# Side-chain swaps in a nanobody against fumarate hydratase

The starting design was a nanobody (VHH) modelled against fumarate hydratase from Petrotogaceae, where it lay across two helices and their neighbouring loops.

Target sequence, possibly a single domain of the protein: MLNINYPVSLDALKKLKNGDNVLYTGKIIFVTPEALKRFEKYYQLEGVPLYKFVGEFVTCGTFNLAHGEIKSINITEISDYFDFLFEGGANSLIVDKLTTKTLNQLKKYNRPIFKTLSKTISFFDPKLLFYKDIKNGGIIEVWTKRLPIEVLAFDEKEQIRDINNA

Starting nanobody: QLQLVESGGGLVQAGGSLRLSCTASGSTYLMGWFRQGPGKEREFVASIRVRSGLTYYADSVKGRFTISRDNAKNTLYLQMNSLKSEDTAVYYCAALRGYFDDKRYSHWGKGTRVTVSS

Here is the predicted structure of the unmutated complex.
Amino acid sequence: MLNINYPVSLDALKKLKNGDNVLYTGKIIFVTPEALKRFEKYYQLEGVPLYKFVGEFVTCGTFNLAHGEIKSINITEISDYFDFLFEGGANSLIVDKLTTKTLNQLKKYNRPIFKTLSKTISFFDPKLLFYKDIKNGGIIEVWTKRLPIEVLAFDEKEQIRDINNA
Amino acid sequence: QLQLVESGGGLVQAGGSLRLSCTASGSTYLMGWFRQGPGKEREFVASIRVRSGLTYYADSVKGRFTISRDNAKNTLYLQMNSLKSEDTAVYYCAALRGYFDDKRYSHWGKGTRVTVSS
Repeated sequence: MLNINYPVSLDALKKLKNGDNVLYTGKIIFVTPEALKRFEKYYQLEGVPLYKFVGEFVTCGTFNLAHGEIKSINITEISDYFDFLFEGGANSLIVDKLTTKTLNQLKKYNRPIFKTLSKTISFFDPKLLFYKDIKNGGIIEVWTKRLPIEVLAFDEKEQIRDINNA
Repeated sequence: QLQLVESGGGLVQAGGSLRLSCTASGSTYLMGWFRQGPGKEREFVASIRVRSGLTYYADSVKGRFTISRDNAKNTLYLQMNSLKSEDTAVYYCAALRGYFDDKRYSHWGKGTRVTVSS
């Protein structure tokens, strides 16, 4: 079990192997589906990003409120927008699962993708960064301590091929 | 230097159709069509994310125009159906090479003229 602490360099992440179990401590940028769609639309219309995910661990999902406070976060199913997050500088994605189609689309980024062991994430210090007007949505910063995650398969063939073709 | 070359403009009767093309000389991340009518500011028409295929349309063209791309030819298309006189404009192809380009659409074609007669 490897301990990974925010901030994490891409070089450190690239040493991970498929199936490695990691305890992650640090920041996660959490994006809800409606917020992600609105963010992408802004980028397509304006040609500039509203926010840069450089260096971040990013996930997509939903949350529940109680008394105006975020009480739980649930990672949702795979989104066709995940490539957009890597293009935006995310160091890694944390997902529930990944289709073969989406995995193939993400291989070019050569960055690890992590699977959670549970859809519900333990977190602290949630902070709404963008899209306050979306009910039960937004771009949200949260912090974790020793979050157990597993490296999902990403392109061992391209990694092996690049070594052999060098 | 990324170069964008439009073609396919012309004169067409109202209710007719045209297909515009734009060939890019290199890889792109985001491509779009803009237009500028007589005495008007340039306005957004449609865009497509190259890898994902996600598209957006201006409300004025939804249901009539379709943006698409041929990845093998590195060519962007705009299929324009049910054309109206208000669609008369110079149509510009525009592109970005990457997400971290802090400038708005940074590469533009010279434009192709579309005239819709009543």

Nothing was measured in a laboratory: every structure and every effect came from computation. Residues are numbered sequentially along each chain, not by an antibody scheme.

One target helix presented Glu40, Tyr43, Gln44 and Leu45 and ran into a loop from Gly47 to Val54. The other presented Asp83, Phe84, Glu87 and Gly88, just after a loop carrying Asp80 and Tyr81. The binder's Ser47, Arg49, Leu54 and Tyr56, in and around CDR2, gathered near target Glu40 and Gln44. Its CDR3, including Tyr99, Phe100 and Tyr105, covered the end of that helix and the following loop, while its Tyr29 and Leu30 rested on target Tyr43.

Each mutant was compared with the parent sequence, meaning the best design up to that point.

## Around target Tyr43 and Gln44

Ser47→Asn in the binder was expected to reduce affinity. The serine had sat against target Gln44 and hydrogen-bonded to it, whereas the mutant could not be placed on the target with confidence. Asparagine can also form hydrogen bonds, so its extra bulk may have been the difficulty.

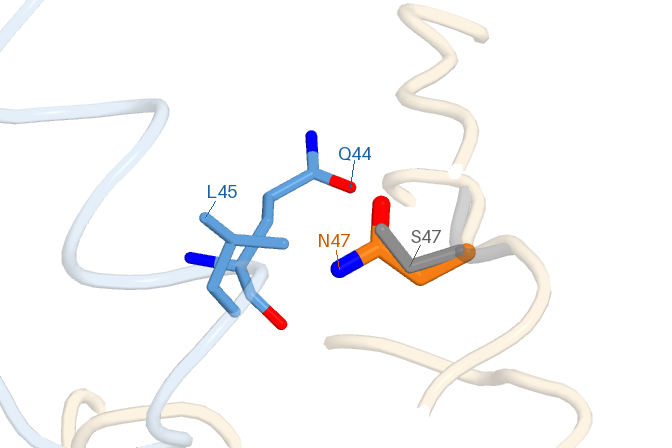
Ser47→Asn laid onto the parent's pose near target Gln44 and Leu45, with the old side chain gray, the new one orange and target residues blue. In every panel, a dashed line is a polar contact in that particular model; the text goes by what most predictions agree on, which may be fewer bonds.

The pair Ser52→Asn + Tyr99→Ile lowered predicted affinity. Binder Ser52 had only grazed target Asp83, but Tyr99 had nestled among target Tyr43, Pro49, Phe84, Glu87 and Gly88 and hydrogen-bonded to the backbone of Tyr51. No reliable pose emerged for the mutant. Losing the ring seemed the likelier cause, although this pair could not separate the two swaps.

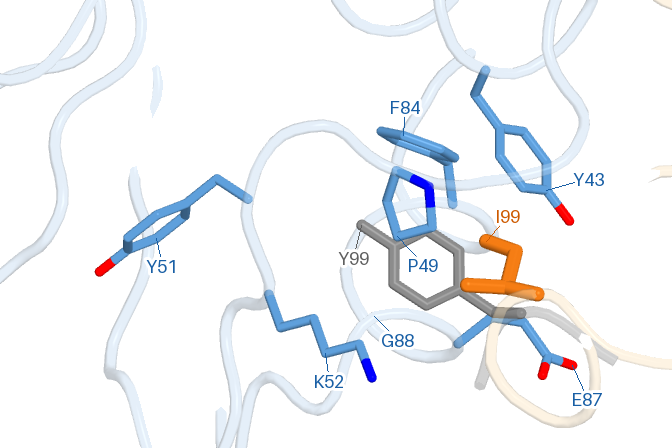
Tyr99→Ile among target Tyr43, Pro49, Tyr51, Phe84 and Glu87.

Together, Tyr29→Leu + Arg49→Asn were expected to weaken binding. Binder Tyr29 had leaned on target Tyr43 and Glu87. Binder Arg49 had stretched along target Tyr43, Gln44 and Phe84 and formed a salt bridge with Glu40. Both replacements were shorter and may have left that surface uncovered, but the mutant's placement was uncertain and neither swap could be blamed alone.

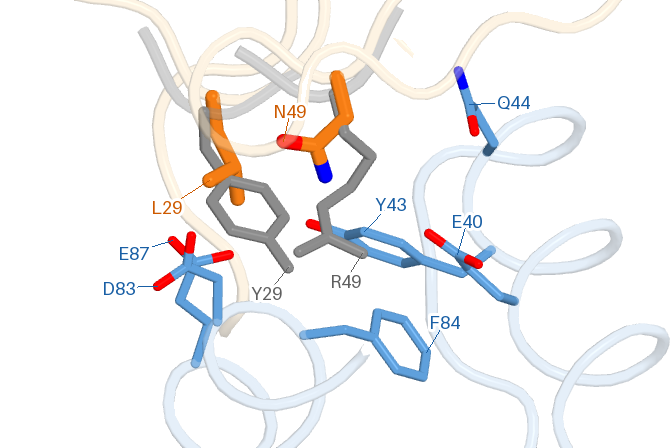
Tyr29→Leu + Arg49→Asn with target Glu40, Tyr43, Gln44, Phe84 and Glu87.

With Tyr99→Ala, the prediction was reduced affinity. Alanine kept only a methyl group where the binder's ring had spanned target Tyr43, Pro49 and Phe84, and no dependable complex was obtained. Because this swap came alone, it suggested that the tyrosine side chain helped anchor the nanobody between the helices.

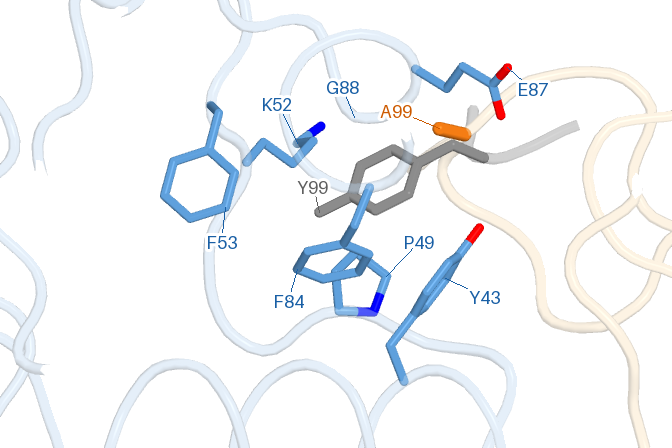
Tyr99→Ala beside target Tyr43, Pro49, Phe84, Glu87 and Gly88.

Tyr105→Asn was predicted to reduce affinity. The binder's tyrosine had lain over target Gly47 and hydrogen-bonded to the backbone of Gln44. The mutant's binding geometry was unresolved. A glycine leaves the backbone exposed for a flat ring to cover, and asparagine was probably too small to do the same.

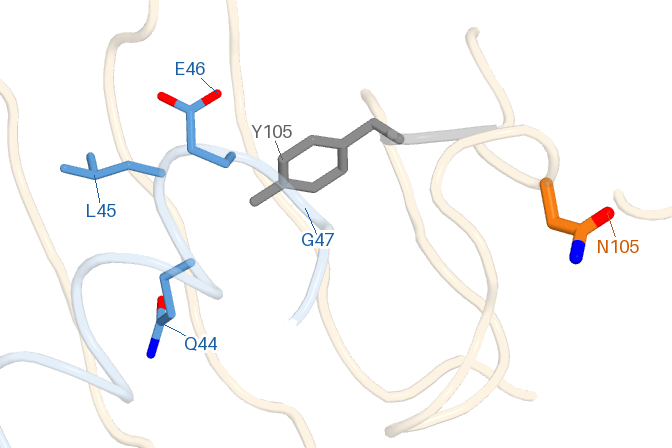
Tyr105→Asn superimposed on the parent's pose, with target Gln44, Leu45, Glu46 and Gly47.

Expected affinity fell with Arg49→Ser, and the mutant had no trustworthy pose. Serine offered neither a charge to pair with target Glu40 nor a hydrocarbon stretch to lay against Tyr43 and Phe84. Arginine had done both jobs, so this swap could not show which mattered more.

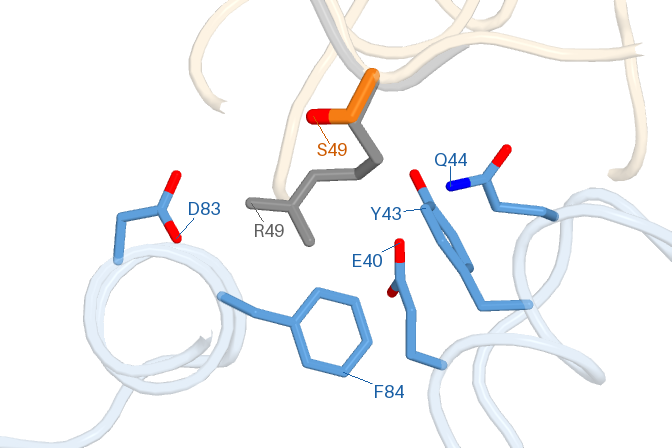
Arg49→Ser laid onto the parent's pose near target Glu40, Tyr43, Gln44, Asp83 and Phe84.

## CDR3 and the target loop from Gly47 to Val54

Gly98→Phe was expected to reduce affinity. Binder Gly98 had scarcely reached target Tyr43 and the mutant could not be positioned reliably, so contacts did not explain the loss. Glycine permits backbone angles that other residues disfavor, and CDR3 may have needed that freedom next to its Tyr99.

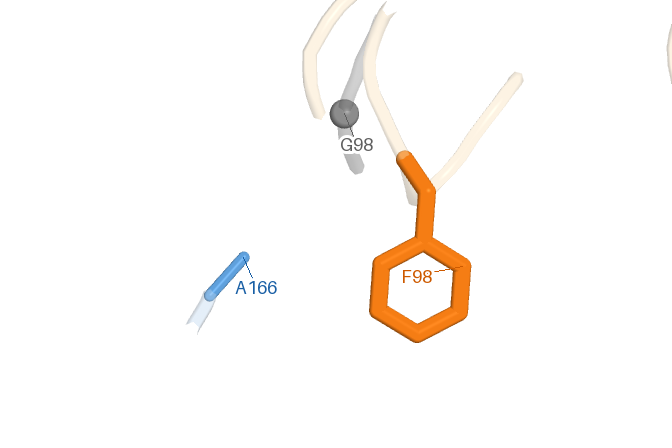
Gly98→Phe with target Ala166.

For Lys103→Tyr, computed affinity went down. The binder's lysine had merely brushed target Gly47 and Val48, and the mutant yielded no convincing arrangement on the target. The cause remained unclear.

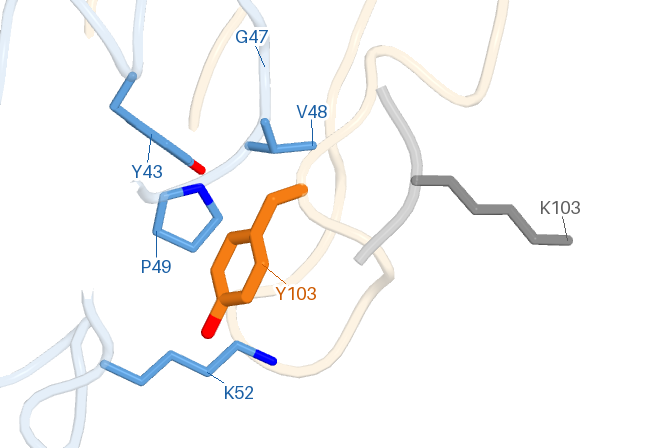
Lys103→Tyr overlaid on the parent's pose, with target Tyr43, Gly47, Val48, Pro49 and Lys52.

The Phe100→Arg mutant was predicted to bind less tightly. The binder's phenyl ring had rested against target Lys52, Val54 and Gly88, while the arginine's position could not be established. A positive charge next to a lysine and a valine was plausibly a poor substitute for a nonpolar ring. The starting design remained the parent sequence.

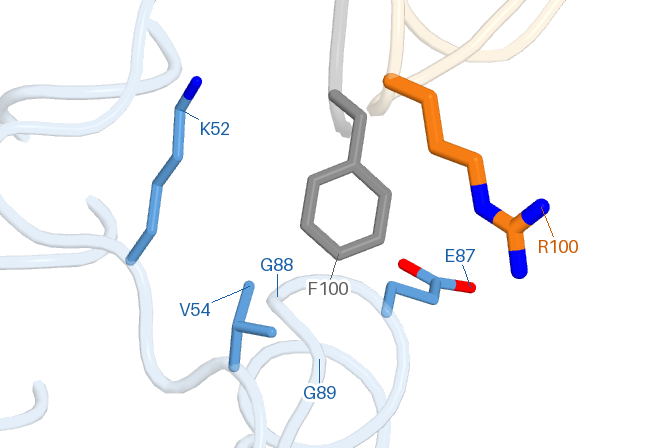
Phe100→Arg near target Lys52, Val54, Glu87, Gly88 and Gly89.

## CDR2 and the surface around target Glu40

Leu54→Arg was expected to enhance affinity greatly, and this mutant became the parent sequence. Binder Leu54 had contacted target Glu40 and Tyr81 and made a backbone hydrogen bond to Gln44. Arginine preserved all of this while adding a salt bridge to Glu40 and a hydrogen bond to Tyr81. Nearby, binder Ser47 gained a hydrogen bond to the backbone of target Gln44. Arginine probably suited the site because its long stem could stand in for leucine while its charged tip engaged an acidic neighbour.

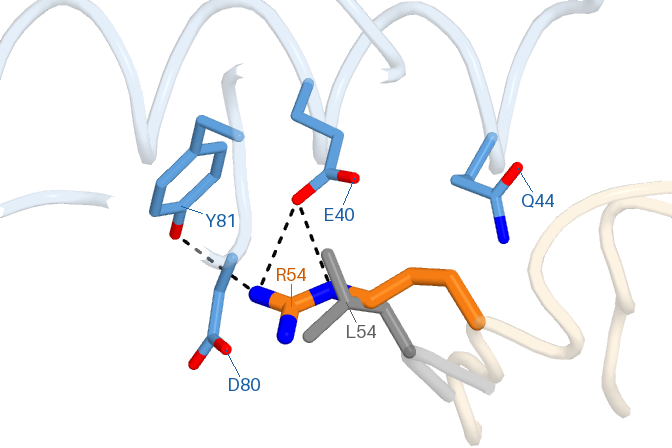
Leu54→Arg with target Glu40, Gln44, Asp80 and Tyr81.

On this parent, Arg49→His reduced predicted affinity. Binder Arg49 had been forming salt bridges with target Glu40 and Asp83 and lying against Gln44 and Phe84. Histidine traded these for a hydrogen bond to target Glu87. Binder Tyr29 also lost its hold on target Tyr43 and Glu87, and binder Ser47 lost its new backbone bond. Fresh contacts from binder Arg51 to target Asp83 and from binder Leu96 to target Tyr43 apparently did not compensate.

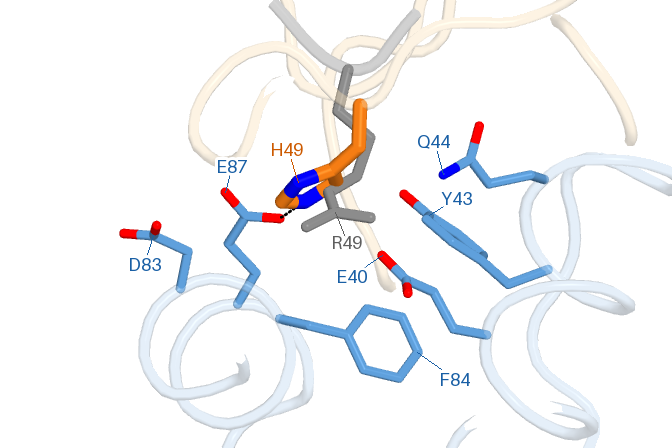
Arg49→His among target Glu40, Tyr43, Gln44, Asp83, Phe84 and Glu87.

Arg54→Asn was expected to lower affinity. Asparagine still touched target Glu40, hydrogen-bonded to it and kept the backbone bond to Gln44, but the salt bridge and all contact with Tyr81 disappeared. Binder Ser47 lost its bond to the target backbone, and the contacts of binder Tyr56 and Tyr105 shifted. Polarity alone seemed insufficient at position 54, where length and charge probably both helped.

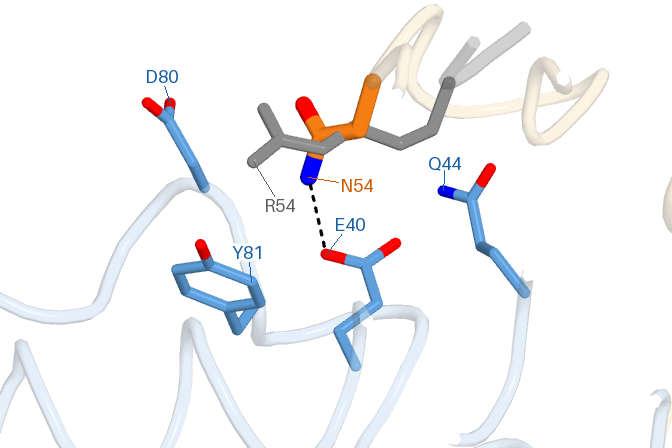
Arg54→Asn beside target Glu40, Gln44, Asp80 and Tyr81.

## CDR3 and the helix end at target Leu45

Arg51→Asn + Tyr105→Trp was expected to enhance affinity, and both swaps joined Arg54 in the parent sequence. Binder position 51 stayed at the fringe, near target Glu87, Lys108 and Tyr109. At binder position 105, tryptophan still covered target Gly47, gave up contact with Glu46, and hydrogen-bonded to the backbone of Leu45 instead of Gln44. Binder Arg49 switched from packing against target Gln44 to hydrogen-bonding with it.

Tryptophan, like tyrosine and unlike asparagine, combines a broad ring with a hydrogen-bond donor, which may suit the exposed carbonyls at a helix end. Neither swap was tested alone, however, so the gain belonged to the pair.

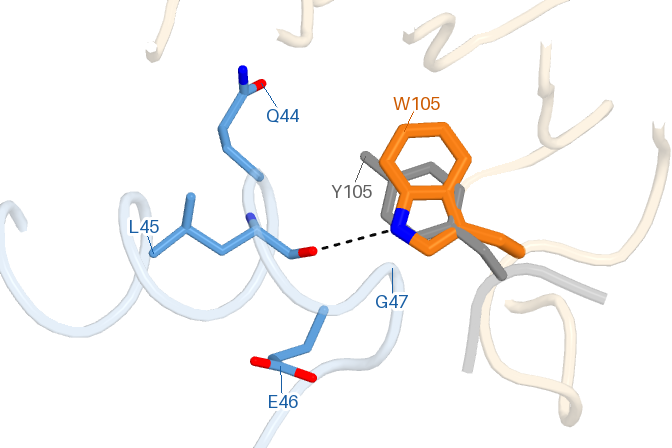
Tyr105→Trp with target Gln44, Leu45, Glu46 and Gly47.

Lys103→Tyr, made in this background, left expected affinity essentially unchanged and was not kept. Either side chain only skimmed target Gly47. The same swap had been unfavorable in the starting design, a reminder that a predicted effect can depend on the rest of the sequence.

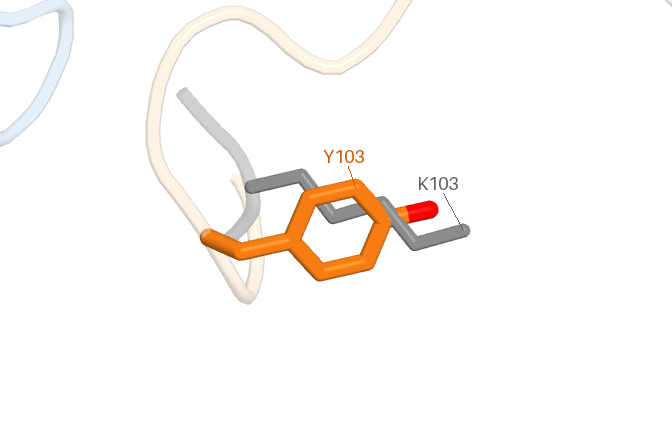
Lys103→Tyr, with no target residue near enough to be drawn.

With Gly98→Pro, affinity was expected to drop sharply. The binder's glycine had made only glancing contact with target Tyr43, yet the mutant had no credible bound pose. Proline restricts the backbone and removes its amide hydrogen. Taken with the phenylalanine result, this suggested that the loop needed a small, flexible residue here.

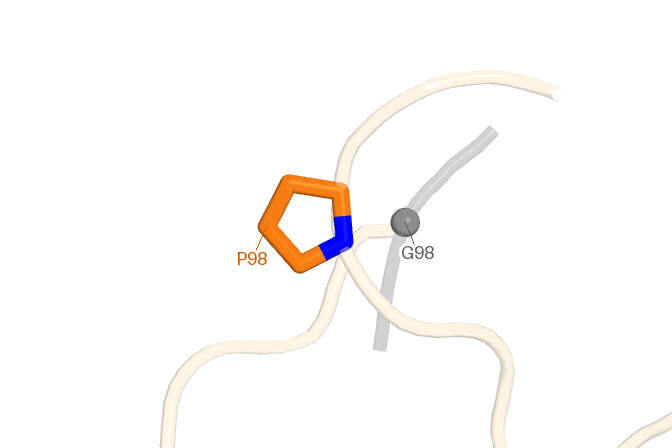
Gly98→Pro, with no target residue within drawing range.

Tyr99→Asn brought a large reduction in predicted affinity. The binder's tyrosine had contacted target Tyr43, Pro49, Phe84, Glu87 and Gly88, with a backbone hydrogen bond to Tyr43. Asparagine retained only the contact with Glu87. Binder Phe100 left target Lys52 and Val54 for Tyr43 and Phe84, as though filling the vacancy. Alongside the alanine and isoleucine mutants, this pointed to a site that favored a large aromatic ring.

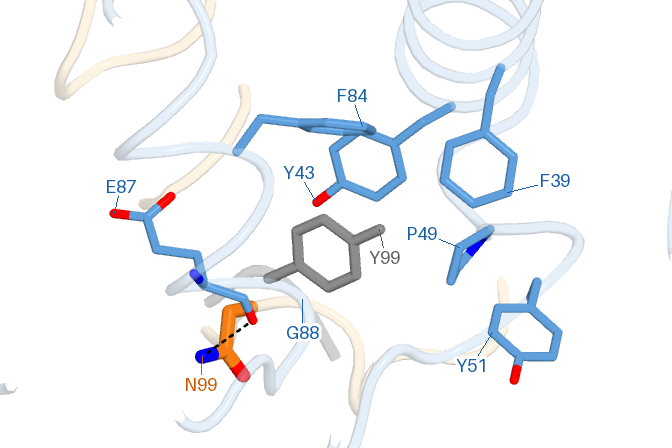
Tyr99→Asn among target Phe39, Tyr43, Pro49, Phe84 and Glu87.

## CDR2 between target Glu40 and Phe84

Arg49→Leu was expected to enhance affinity and was carried into the parent sequence. The swap gave up salt bridges to target Glu40 and Asp83 and a hydrogen bond to Gln44, and leucine instead settled against Glu40, Tyr43, Gln44 and Phe84. Binder Asn51 gained a hydrogen bond to target Asp83, and binder Arg54 gained one to the backbone of target Asp80. Bonds from binder Ser47 to the target's Gln44 backbone and from binder Tyr56 to target Glu40 were lost.

Since serine, histidine and the asparagine-containing pair had all fared worse than arginine, nonpolar packing was probably what position 49 chiefly needed. Leucine was tried only after binder Arg54 had paired with target Glu40, which may have made the charge at 49 easier to spare.

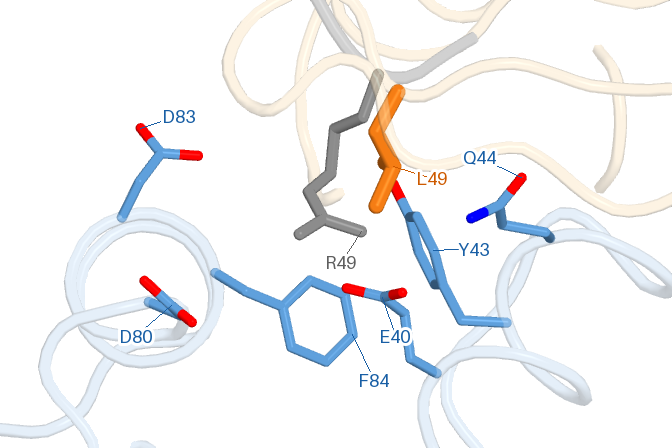
Arg49→Leu with target Glu40, Tyr43, Gln44, Asp80, Asp83 and Phe84.

The combination Ile48→Asn + Arg54→Lys was predicted to reduce affinity, so the parent sequence stood. Lysine kept the contacts with target Glu40 and Tyr81 and the backbone bond to Gln44. Despite its positive charge, it lacked the Glu40 salt bridge, and the bond to the Asp80 backbone was gone too. Binder position 48 hardly met target Gln44 in either form, though a polar residue there might have disturbed the nanobody's own packing. Either swap could have contributed.

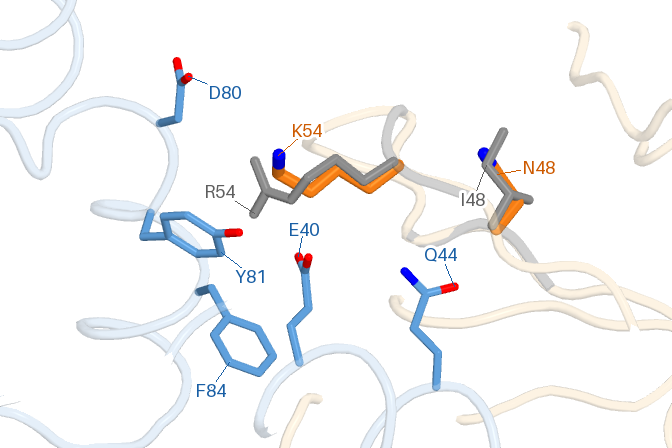
Ile48→Asn + Arg54→Lys near target Glu40, Gln44, Asp80, Tyr81 and Phe84.

## The whole interface

The best design overall carried Arg49→Leu + Arg51→Asn + Leu54→Arg + Tyr105→Trp. Its interface was modelled with confidence, and its expected affinity was far above that of the starting design.

Final nanobody: QLQLVESGGGLVQAGGSLRLSCTASGSTYLMGWFRQGPGKEREFVASILVNSGRTYYADSVKGRFTISRDNAKNTLYLQMNSLKSEDTAVYYCAALRGYFDDKRWSHWGKGTRVTVSS

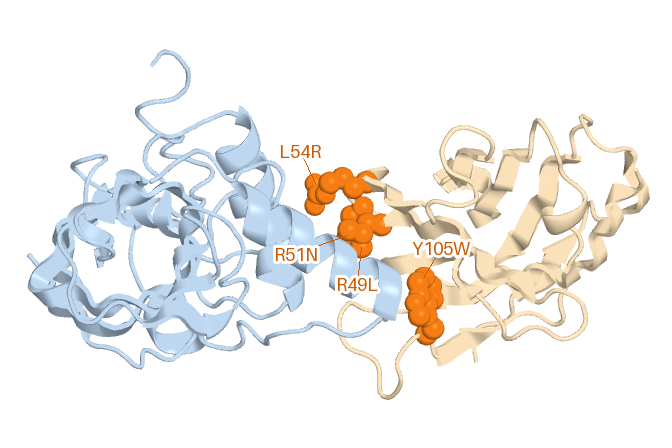
The final complex, with the target pale blue, the binder pale orange and side chains that differ from the start as orange spheres.

The predictions favored a binder that covered the target's Tyr43 and Phe84 with aromatic and aliphatic side chains: tyrosine at binder position 99 and leucine at 49. Beside that patch, they favored arginine at binder position 54, long enough to lie against target Tyr81 while pairing with Glu40. Along the target loop, they preferred the binder's nonpolar Phe100 near target Lys52 and Val54, and a hydrogen-bonding aromatic at binder position 105 over target Gly47. Tryptophan there was supported only jointly with Asn51. Binder Ser47 and Gly98 appeared best left small.

The binder changes that the predictions disfavored were removing the ring at 99 or 105, placing arginine at 100, putting a shorter polar residue at 49 or 54, enlarging Ser47, and adding bulk or rigidity at 98.